Researcher: The target is a bacterial DUF1874 domain-containing protein: MKLGLLNTSICTACGTFKLEDLTIEEAKKIAKENKNNLLSAIGHDSTAEIMSEILEVPVEVNRIQFVQEAGQAALVFKILGRPKEGQILDKKAVEEIGYKFQLLGRLD

The starting nanobody, numbered sequentially rather than by an antibody scheme, is: DVQLVESGGGLVQPGGSLRLSCVASGFFFFLYEMGWVRQAPGKGLEWVSEIRISGSTYYADSVKGRFAISRDNAKNTLYLQMNRLKPEDTAVYYCARGEVRGLRNLYAGQGTQVTVSS

Predicted structure:
């Protein structure tokens, strides 16, 4: 069972889900512990690159429909605002806007 | 498939120690509250201890101060260190995964026998 990598927190099926904020250190630890068992659903190169830099693991671009299974975890990357007009979305921009990681767990 | 495999039980004299292990597979271990329950001969299940993802630990009054629960999320393993064992600790010990819906539902393994006798 793979760790999902997402840029949106969405319940993909009927079930019990747990959504919790993570510190950056917690997110990095989870990603690194699962570095050979990742399933990216990140559709944009810039987002995947930014996540790779922050988490310190390779995040692939993968345009798939992620469907979460019971017992599966996902890391959700969330940018806490919109880029300003004309702003290039890179790590520096994301740090200025603000971001967080969340743990999305499907318990059943 | 969800699997919980307990080990580390055995025969020990009163006052002795044992360390139980439980290896989990088929789910992300760190998502779940985990715990130990036990069943003494001819009795029902008794809650013993639990540990949350935060690392917070909880114990039944009958084992508090003698037992220590811990987890290693990197190894998908739950532990129970049992010290100053008493004859009344004799039971089959089950590793249990906490469920969140409704009443506390358990997903338990086959168990490991602990026998404390002179």
């Amino acid at each position: 069972m793979k760790l999902g990598l997402l840029n949106t927190s969405i319940c993909t099926a009927c079930g019990t889900f747990k959504l919790e904020d993570l510190t950056i250190e917690e997110a990095k630890k989870i990603a690194k512990e699962n570095k050979n068992n990742l399933l990216s659903a990140i559709g944009h190169d810039s987002t995947a690159e930014i996540m790779s830099e922050i988490l310190e693991v390779p995040v692939e671009v993968n345009r798939i429909q992620f469907v979460q299974e019971a017992g599966q975890a996902a890391l959700v990357f969330k940018i806490l605002g919109r880029p300003k007009e004309g702003q290039i979305l890179d790590k520096k921009a994301v740090e200025e806007i603000g971001y967080k990681f969340q743990l999305l767990g499907r318990l059943d | 498939d969800v699997q919980l495999v307990e080990s580390g039980g055995g025969l020990v004299q009163p006052g002795g120690s044992l360390r139980l292990s439980c290896v989990a597979s088929g789910f992300f271990f760190f998502l779940y509250e985990m715990g130990w329950v036990r069943q003494a001969p001819g009795k029902g299940l008794e809650w013993v201890s639990e540990i949350r993802i935060s690392g917070s630990t909880y114990y039944a009054d009958s084992v508090k101060g003698r037992f220590a629960i811990s987890r290693d999320n990197a190894k998908n393993t739950l532990y129970l260190q049992m010290n100053r064992l008493k004859p009344e600790d004799t039971a089959v010990y089950y590793c249990a995964r906490g469920e969140v819906r409704g009443l506390r539902n358990l997903y338990a393994g086959q168990g490991t026998q602990v026998t404390v006798s002179s």

Modeller: All structures and effects on binding here are computed, and none has been measured.

Researcher: Is the binder's Leu31Ile/Ile53Arg step likely to hurt the interaction?

Modeller: No, it is predicted to help, and it becomes the parent. Ile31 stays against target Gly105 but trades Ala73 and Leu103 for Gly71 and Leu107. Where Ile53 only grazes target Lys18, Arg53 lies against Glu20 and Leu103 and forms a salt bridge with Glu20. That charge pairing plausibly helps, though the edits arrive together and neither can take the credit alone.

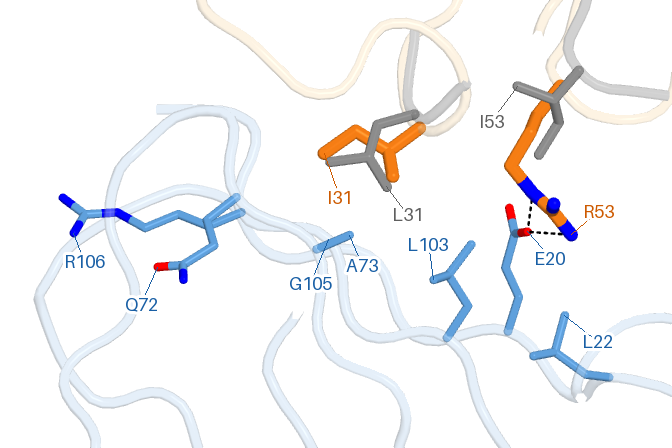
Leu31Ile/Ile53Arg is shown near target Glu20, Ala73, Leu103 and Gly105, with old side chains gray, new ones orange and target residues blue. The close-ups each come from a single predicted structure, whose polar contacts are dashed; the text follows the consensus of the predictions, so the two can differ.

Researcher: After Ile31Glu/Arg53Val, how well does the nanobody bind?

Modeller: Far less well, by prediction, so the parent stays. The variant has no reliable placement on the target. Glu31 would bring a charge to a largely nonpolar patch, and Val53 cannot pair with target Glu20, so either edit could be responsible.

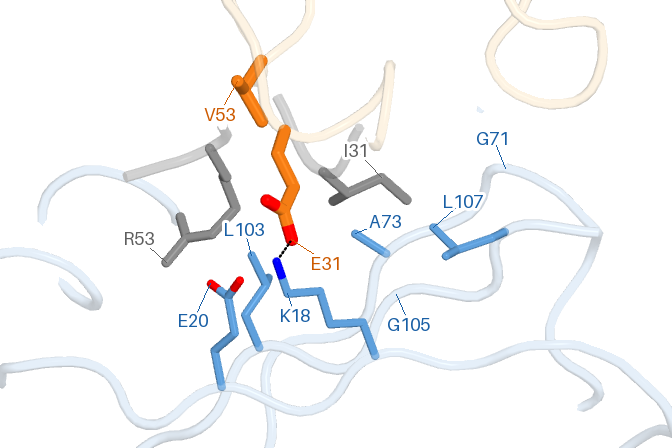
Ile31Glu/Arg53Val is shown with target Lys18, Glu20, Gly71, Gly105 and Leu107.

Researcher: Does Phe28Gly outperform the parent?

Modeller: No, it is predicted to underperform. Phe28 rests against target Met1, Lys2, Leu3, Gly71, Gln72 and Ala73. Glycine keeps the backbone hydrogen bond to Gly71 but gives up all that packing, which suggests the ring contributes something the backbone cannot supply.

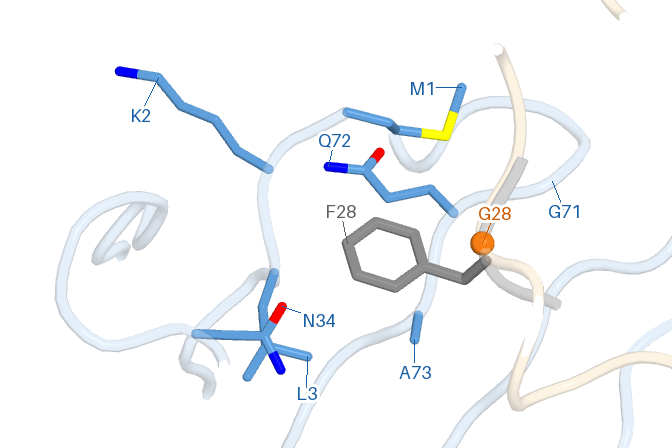
Phe28Gly is shown with target Met1, Lys2, Leu3, Gly71, Gln72 and Ala73.

Researcher: If we swap in Arg53Leu, does the binder hold on any differently?

Modeller: Yes, its modelled hold weakens. Leucine touches target Lys18, leaving behind arginine's salt bridge with Glu20 and its contact with Leu103. This step isolates position 53, and it suggests that a long, positive side chain suits the acidic spot on this target strand better than a nonpolar one.

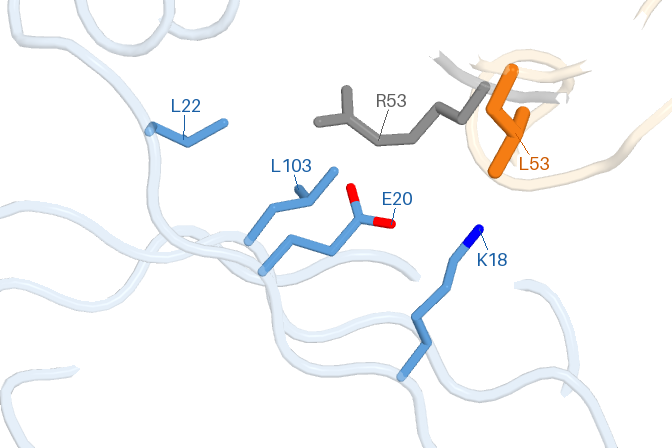
Arg53Leu is shown with target Lys18, Glu20, Leu22 and Leu103.

Researcher: Could Ile31Tyr give a tighter hold?

Modeller: No, a far looser hold is predicted. Ile31 fits against target Gly71, Gly105 and Leu107, whereas the tyrosine variant finds no dependable binding arrangement. Glycines let a partner come very close to the target's backbone, so there may be too little room for a large ring.

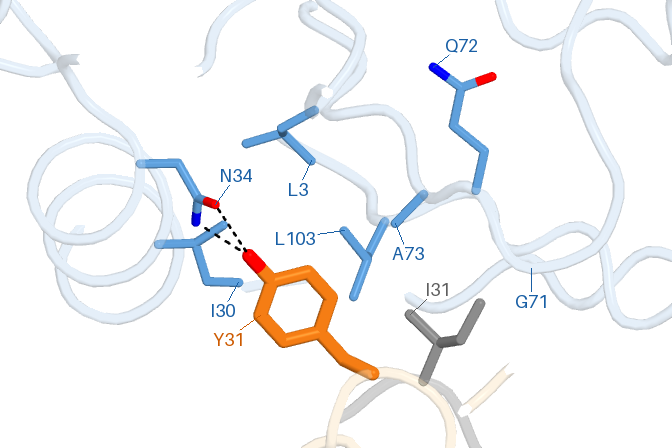
Ile31Tyr is shown with target Leu3, Ile30, Gly71, Ala73 and Leu103.

Researcher: Is Ile31Gly likely to hurt the interaction?

Modeller: Yes, it is expected to hurt badly, and the bound position is again uncertain. Glycine removes the side chain that meets target Gly71, Gly105 and Leu107, and it makes a loop more flexible. Taken with tyrosine, this points to a need for intermediate size at binder position 31.

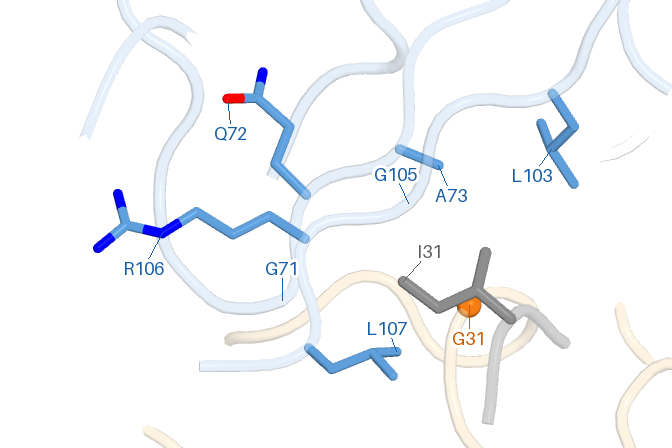
Ile31Gly is shown with target Gly71, Ala73, Gly105 and Leu107.

Researcher: How well does the nanobody bind after Gly102Arg?

Modeller: Better than before, according to the prediction, and Arg102 is carried forward. Neither glycine nor arginine makes a lasting contact with the target from this position, so the contacts do not explain the gain.

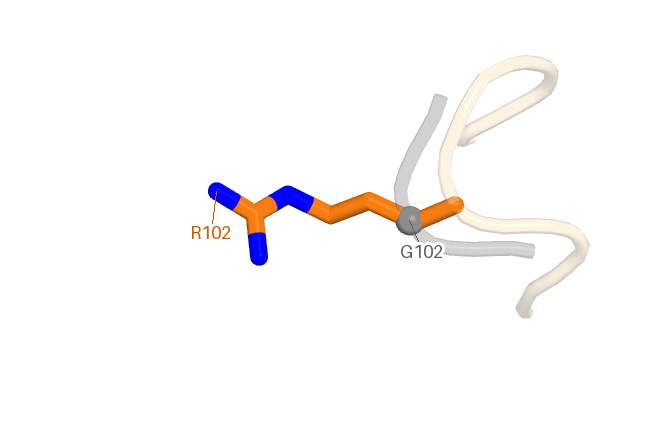
Gly102Arg is shown with no target residue close enough to be drawn.

Researcher: Does Arg53His outperform this new parent?

Modeller: No, its computed binding is weaker. Histidine touches and hydrogen bonds to target Lys18 and Glu20, but the salt bridge and the Leu103 contact go, and binder Phe30 loses touch with target Ala73. Histidine is shorter than arginine and mostly neutral, so its hydrogen bonds may be a poor substitute for the charge pair.

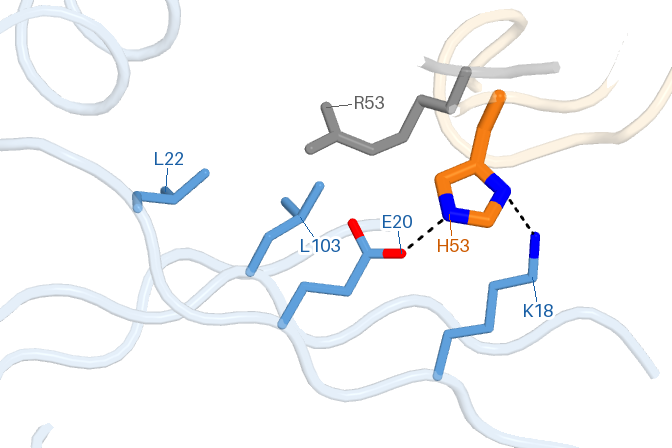
Arg53His is shown with target Lys18, Glu20, Leu22 and Leu103.

Researcher: With Phe30Tyr/Tyr32Phe swapped in, does the hold change?

Modeller: Yes, it is predicted to loosen. Binder Tyr30 keeps target Ala73 and Leu103 but loses the target's Ile30. Phe32 still lies against target Gly71 and Leu107, without tyrosine's hydrogen bonds to their backbone. The salt bridge from binder Glu33 to target Lys18 also disappears. Adding a hydroxyl at a nonpolar site and removing one from a polar site could each be costly, and this step cannot separate them.

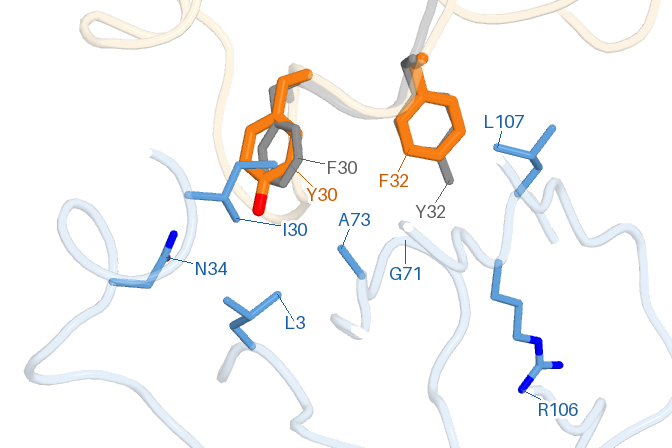
Phe30Tyr/Tyr32Phe is shown with target Ile30, Gly71, Ala73 and Leu107.

Researcher: Could Phe28Thr tighten the hold?

Modeller: No, the modelled hold is looser. Threonine keeps the backbone hydrogen bond to target Gly71, adds another to that residue and still touches Ala73, but it no longer reaches Met1, Lys2, Leu3 or Gln72. Elsewhere, binder Phe30 parts from target Ala73, Ile31 from Gly71, and Glu33 from Lys18. As with glycine, the likely problem is losing the ring's broad surface.

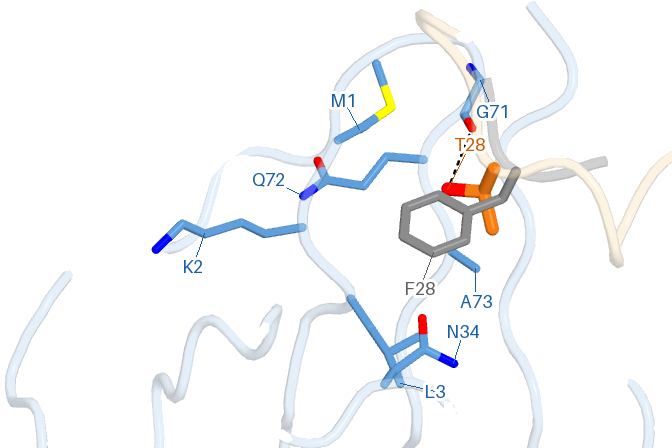
Phe28Thr is shown with target Met1, Lys2, Leu3, Gly71 and Ala73.

Researcher: Now that the parent carries Arg102, is Ile31Tyr likely to hurt?

Modeller: Yes, the predicted loss is again large. In this parent, Ile31 nestles among target Gly71, Ala73, Leu103, Gly105 and Leu107, while tyrosine yields no trustworthy complex. The apparent size limit holds with either residue at binder position 102.

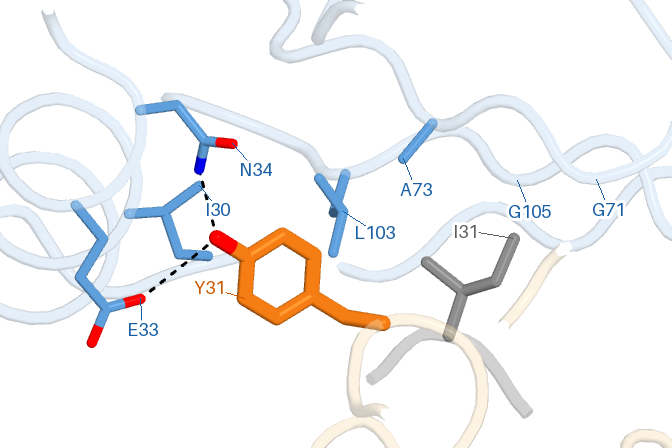
Ile31Tyr is shown with target Ile30, Gly71, Ala73, Leu103 and Gly105.

Researcher: After Phe30Tyr/Arg53His, how well does it bind?

Modeller: Less well than the parent, by prediction. Binder Tyr30 touches target Ile30 and Leu103 but loses Ala73. His53 hydrogen bonds to target Glu20 in place of the salt bridge and no longer meets Leu103. Target Lys18 gains a hydrogen bond from the backbone of binder Ile31 but loses its pairing with binder Glu33. Since Arg53His is unfavorable alone, tyrosine's share is unclear.

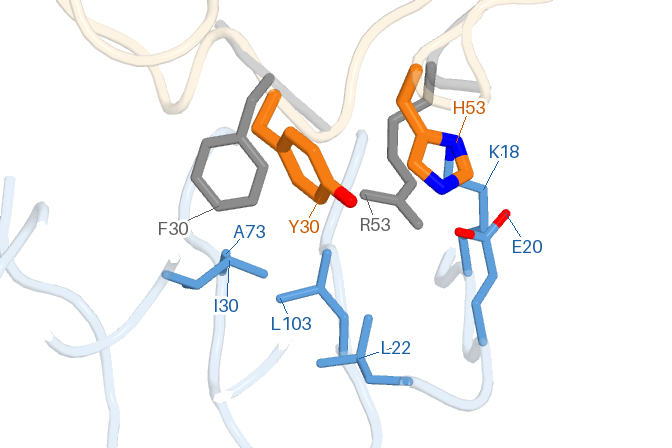
Phe30Tyr/Arg53His is shown with target Lys18, Glu20, Ile30, Ala73 and Leu103.

Researcher: Does Phe30Leu outperform the parent?

Modeller: No, they are predicted to perform about alike, and Phe30 stays. Leucine gives up target Ala73 but keeps Ile30, on a helix, and Leu103, on a strand. Reaching those residues with a nonpolar side chain seems to matter more than being aromatic.

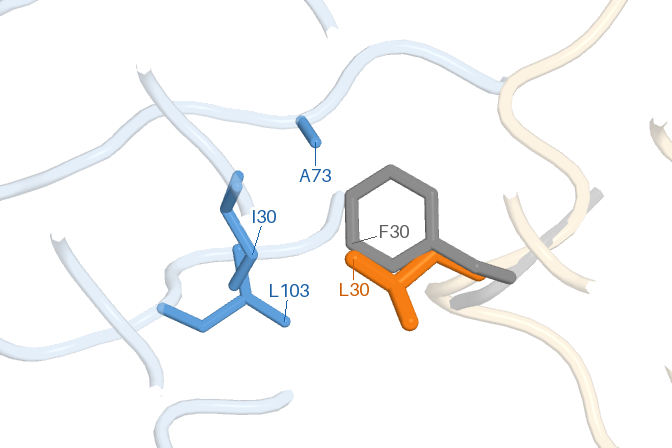
Phe30Leu is shown with target Ile30, Ala73 and Leu103.

Researcher: If we swap in Tyr32Gln, does the binder hold on differently?

Modeller: Yes, it is expected to lose some grip. Tyr32 lies against target Gly71 and Leu107 and hydrogen bonds to the backbone of each. Glutamine retains only the interactions with Leu107. Tyrosine's rigid ring and polar tip probably span this site better than a flexible amide does.

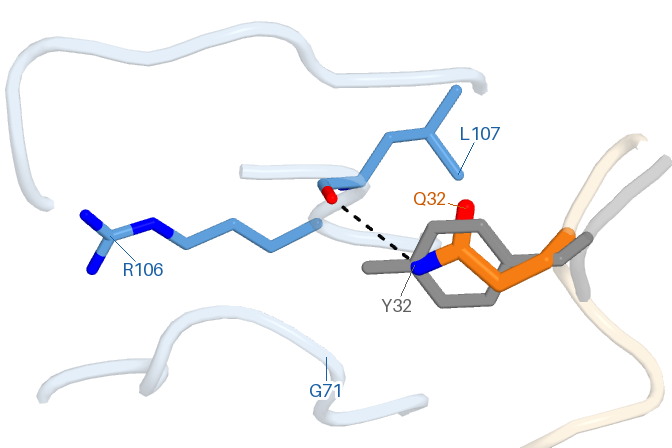
Tyr32Gln is shown with target Gly71, Arg106 and Leu107.

Researcher: Could Glu33Asp give the binder a tighter hold?

Modeller: Yes, a tighter hold is predicted, and Asp33 joins the parent. Glu33 forms a salt bridge with target Lys18, whereas the shorter aspartate keeps the charge but has no persistent target contact. The contacts do not account for the improvement.

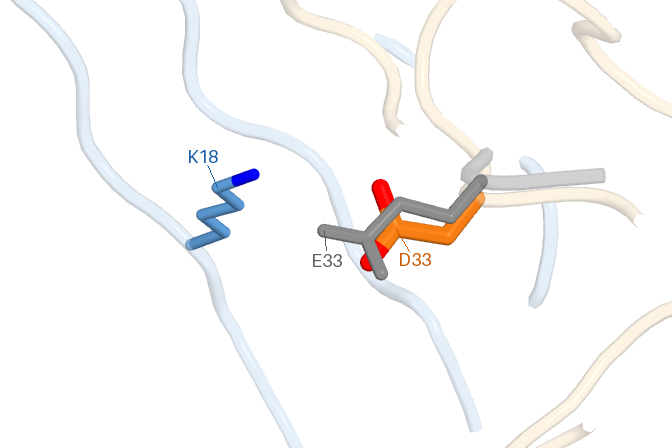
Glu33Asp is shown with target Lys18.

Researcher: Is Phe30Trp likely to hurt the interaction?

Modeller: Yes, severely, in the prediction. Binder Phe30 sits against target Ile30, Ala73 and Leu103, but the tryptophan variant cannot be placed with any certainty. Since leucine and phenylalanine both fit, the larger double ring may exceed the available space.

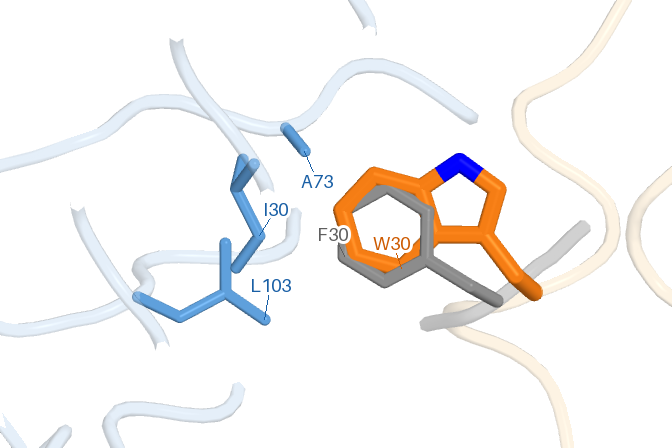
Phe30Trp is shown with target Ile30, Ala73 and Leu103.

Researcher: How well does the nanobody bind after Asp33Tyr?

Modeller: It is predicted to bind far less well, even though tyrosine hydrogen bonds to target Lys18 where aspartate has no regular partner. That contact does not explain the loss. Comparing aspartate, glutamate and tyrosine, I infer that a short, acidic side chain suits this position.

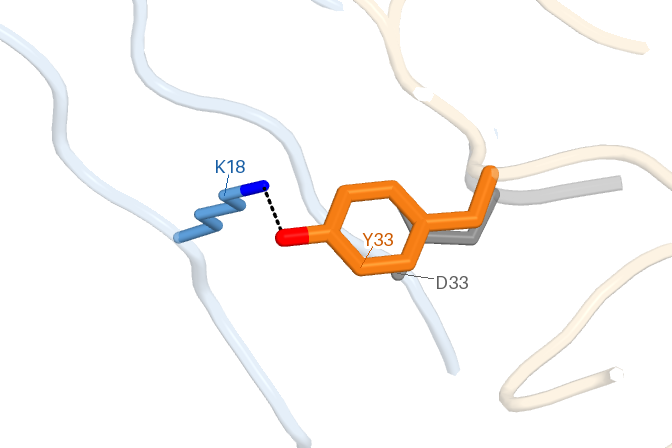
Asp33Tyr is shown with target Lys18.

Researcher: Does Phe30Thr outperform the parent?

Modeller: No, its computed binding falls far short, so the parent stays. Threonine keeps none of phenylalanine's contacts with target Ile30, Ala73 and Leu103. Its neighbors shift too: binder Phe28 leaves target Met1 and Lys2 and meets Asn34, while Ile31 picks up Leu103. Threonine is probably too small and polar to cover this patch.

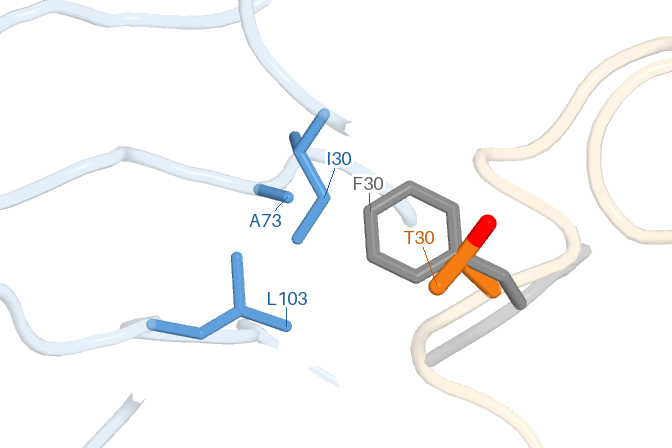
Phe30Thr is shown with target Ile30, Ala73 and Leu103.

Researcher: Which design ranks best overall?

Modeller: The one carrying Leu31Ile/Glu33Asp/Ile53Arg/Gly102Arg. Its predicted binding is far better than the starting design's, with moderate confidence in the modelled interface. Its sequence is: DVQLVESGGGLVQPGGSLRLSCVASGFFFFIYDMGWVRQAPGKGLEWVSEIRRSGSTYYADSVKGRFAISRDNAKNTLYLQMNRLKPEDTAVYYCARGEVRRLRNLYAGQGTQVTVSS

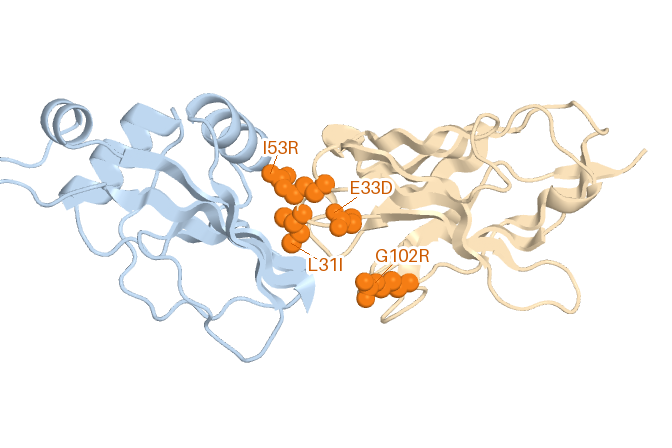
The whole final complex is shown with the target pale blue, the binder pale orange and the side chains that differ from the start as orange spheres.

Researcher: What does this target want from a binder?

Modeller: The predictions favor a closely fitted, mostly hydrophobic loop with a charge pair beside it. Binder position 28 does best with a broad ring, phenylalanine, covering the target's N-terminal residues, Gln72 and Ala73 while its backbone bonds to Gly71. Position 30 suits phenylalanine or leucine against target Ile30 and Leu103. Position 31 suits a medium aliphatic side chain such as isoleucine, against target Gly71, Gly105 and Leu107. Tyrosine at 32 combines packing with hydrogen bonds to the backbone of target Gly71, Arg106 and Leu107, and arginine at 53 pairs with target Glu20. Binder Asp33 and Arg102 are also favored, for reasons the contacts leave open.

The predictions disfavor small residues at 28, tryptophan or threonine at 30, tyrosine or glycine at 31, glutamine at 32, tyrosine at 33, and leucine or histidine at 53. They also caution against judging an edit by a new hydrogen bond: Thr28, Tyr33 and His53 each make such a bond, and each ranks below its parent.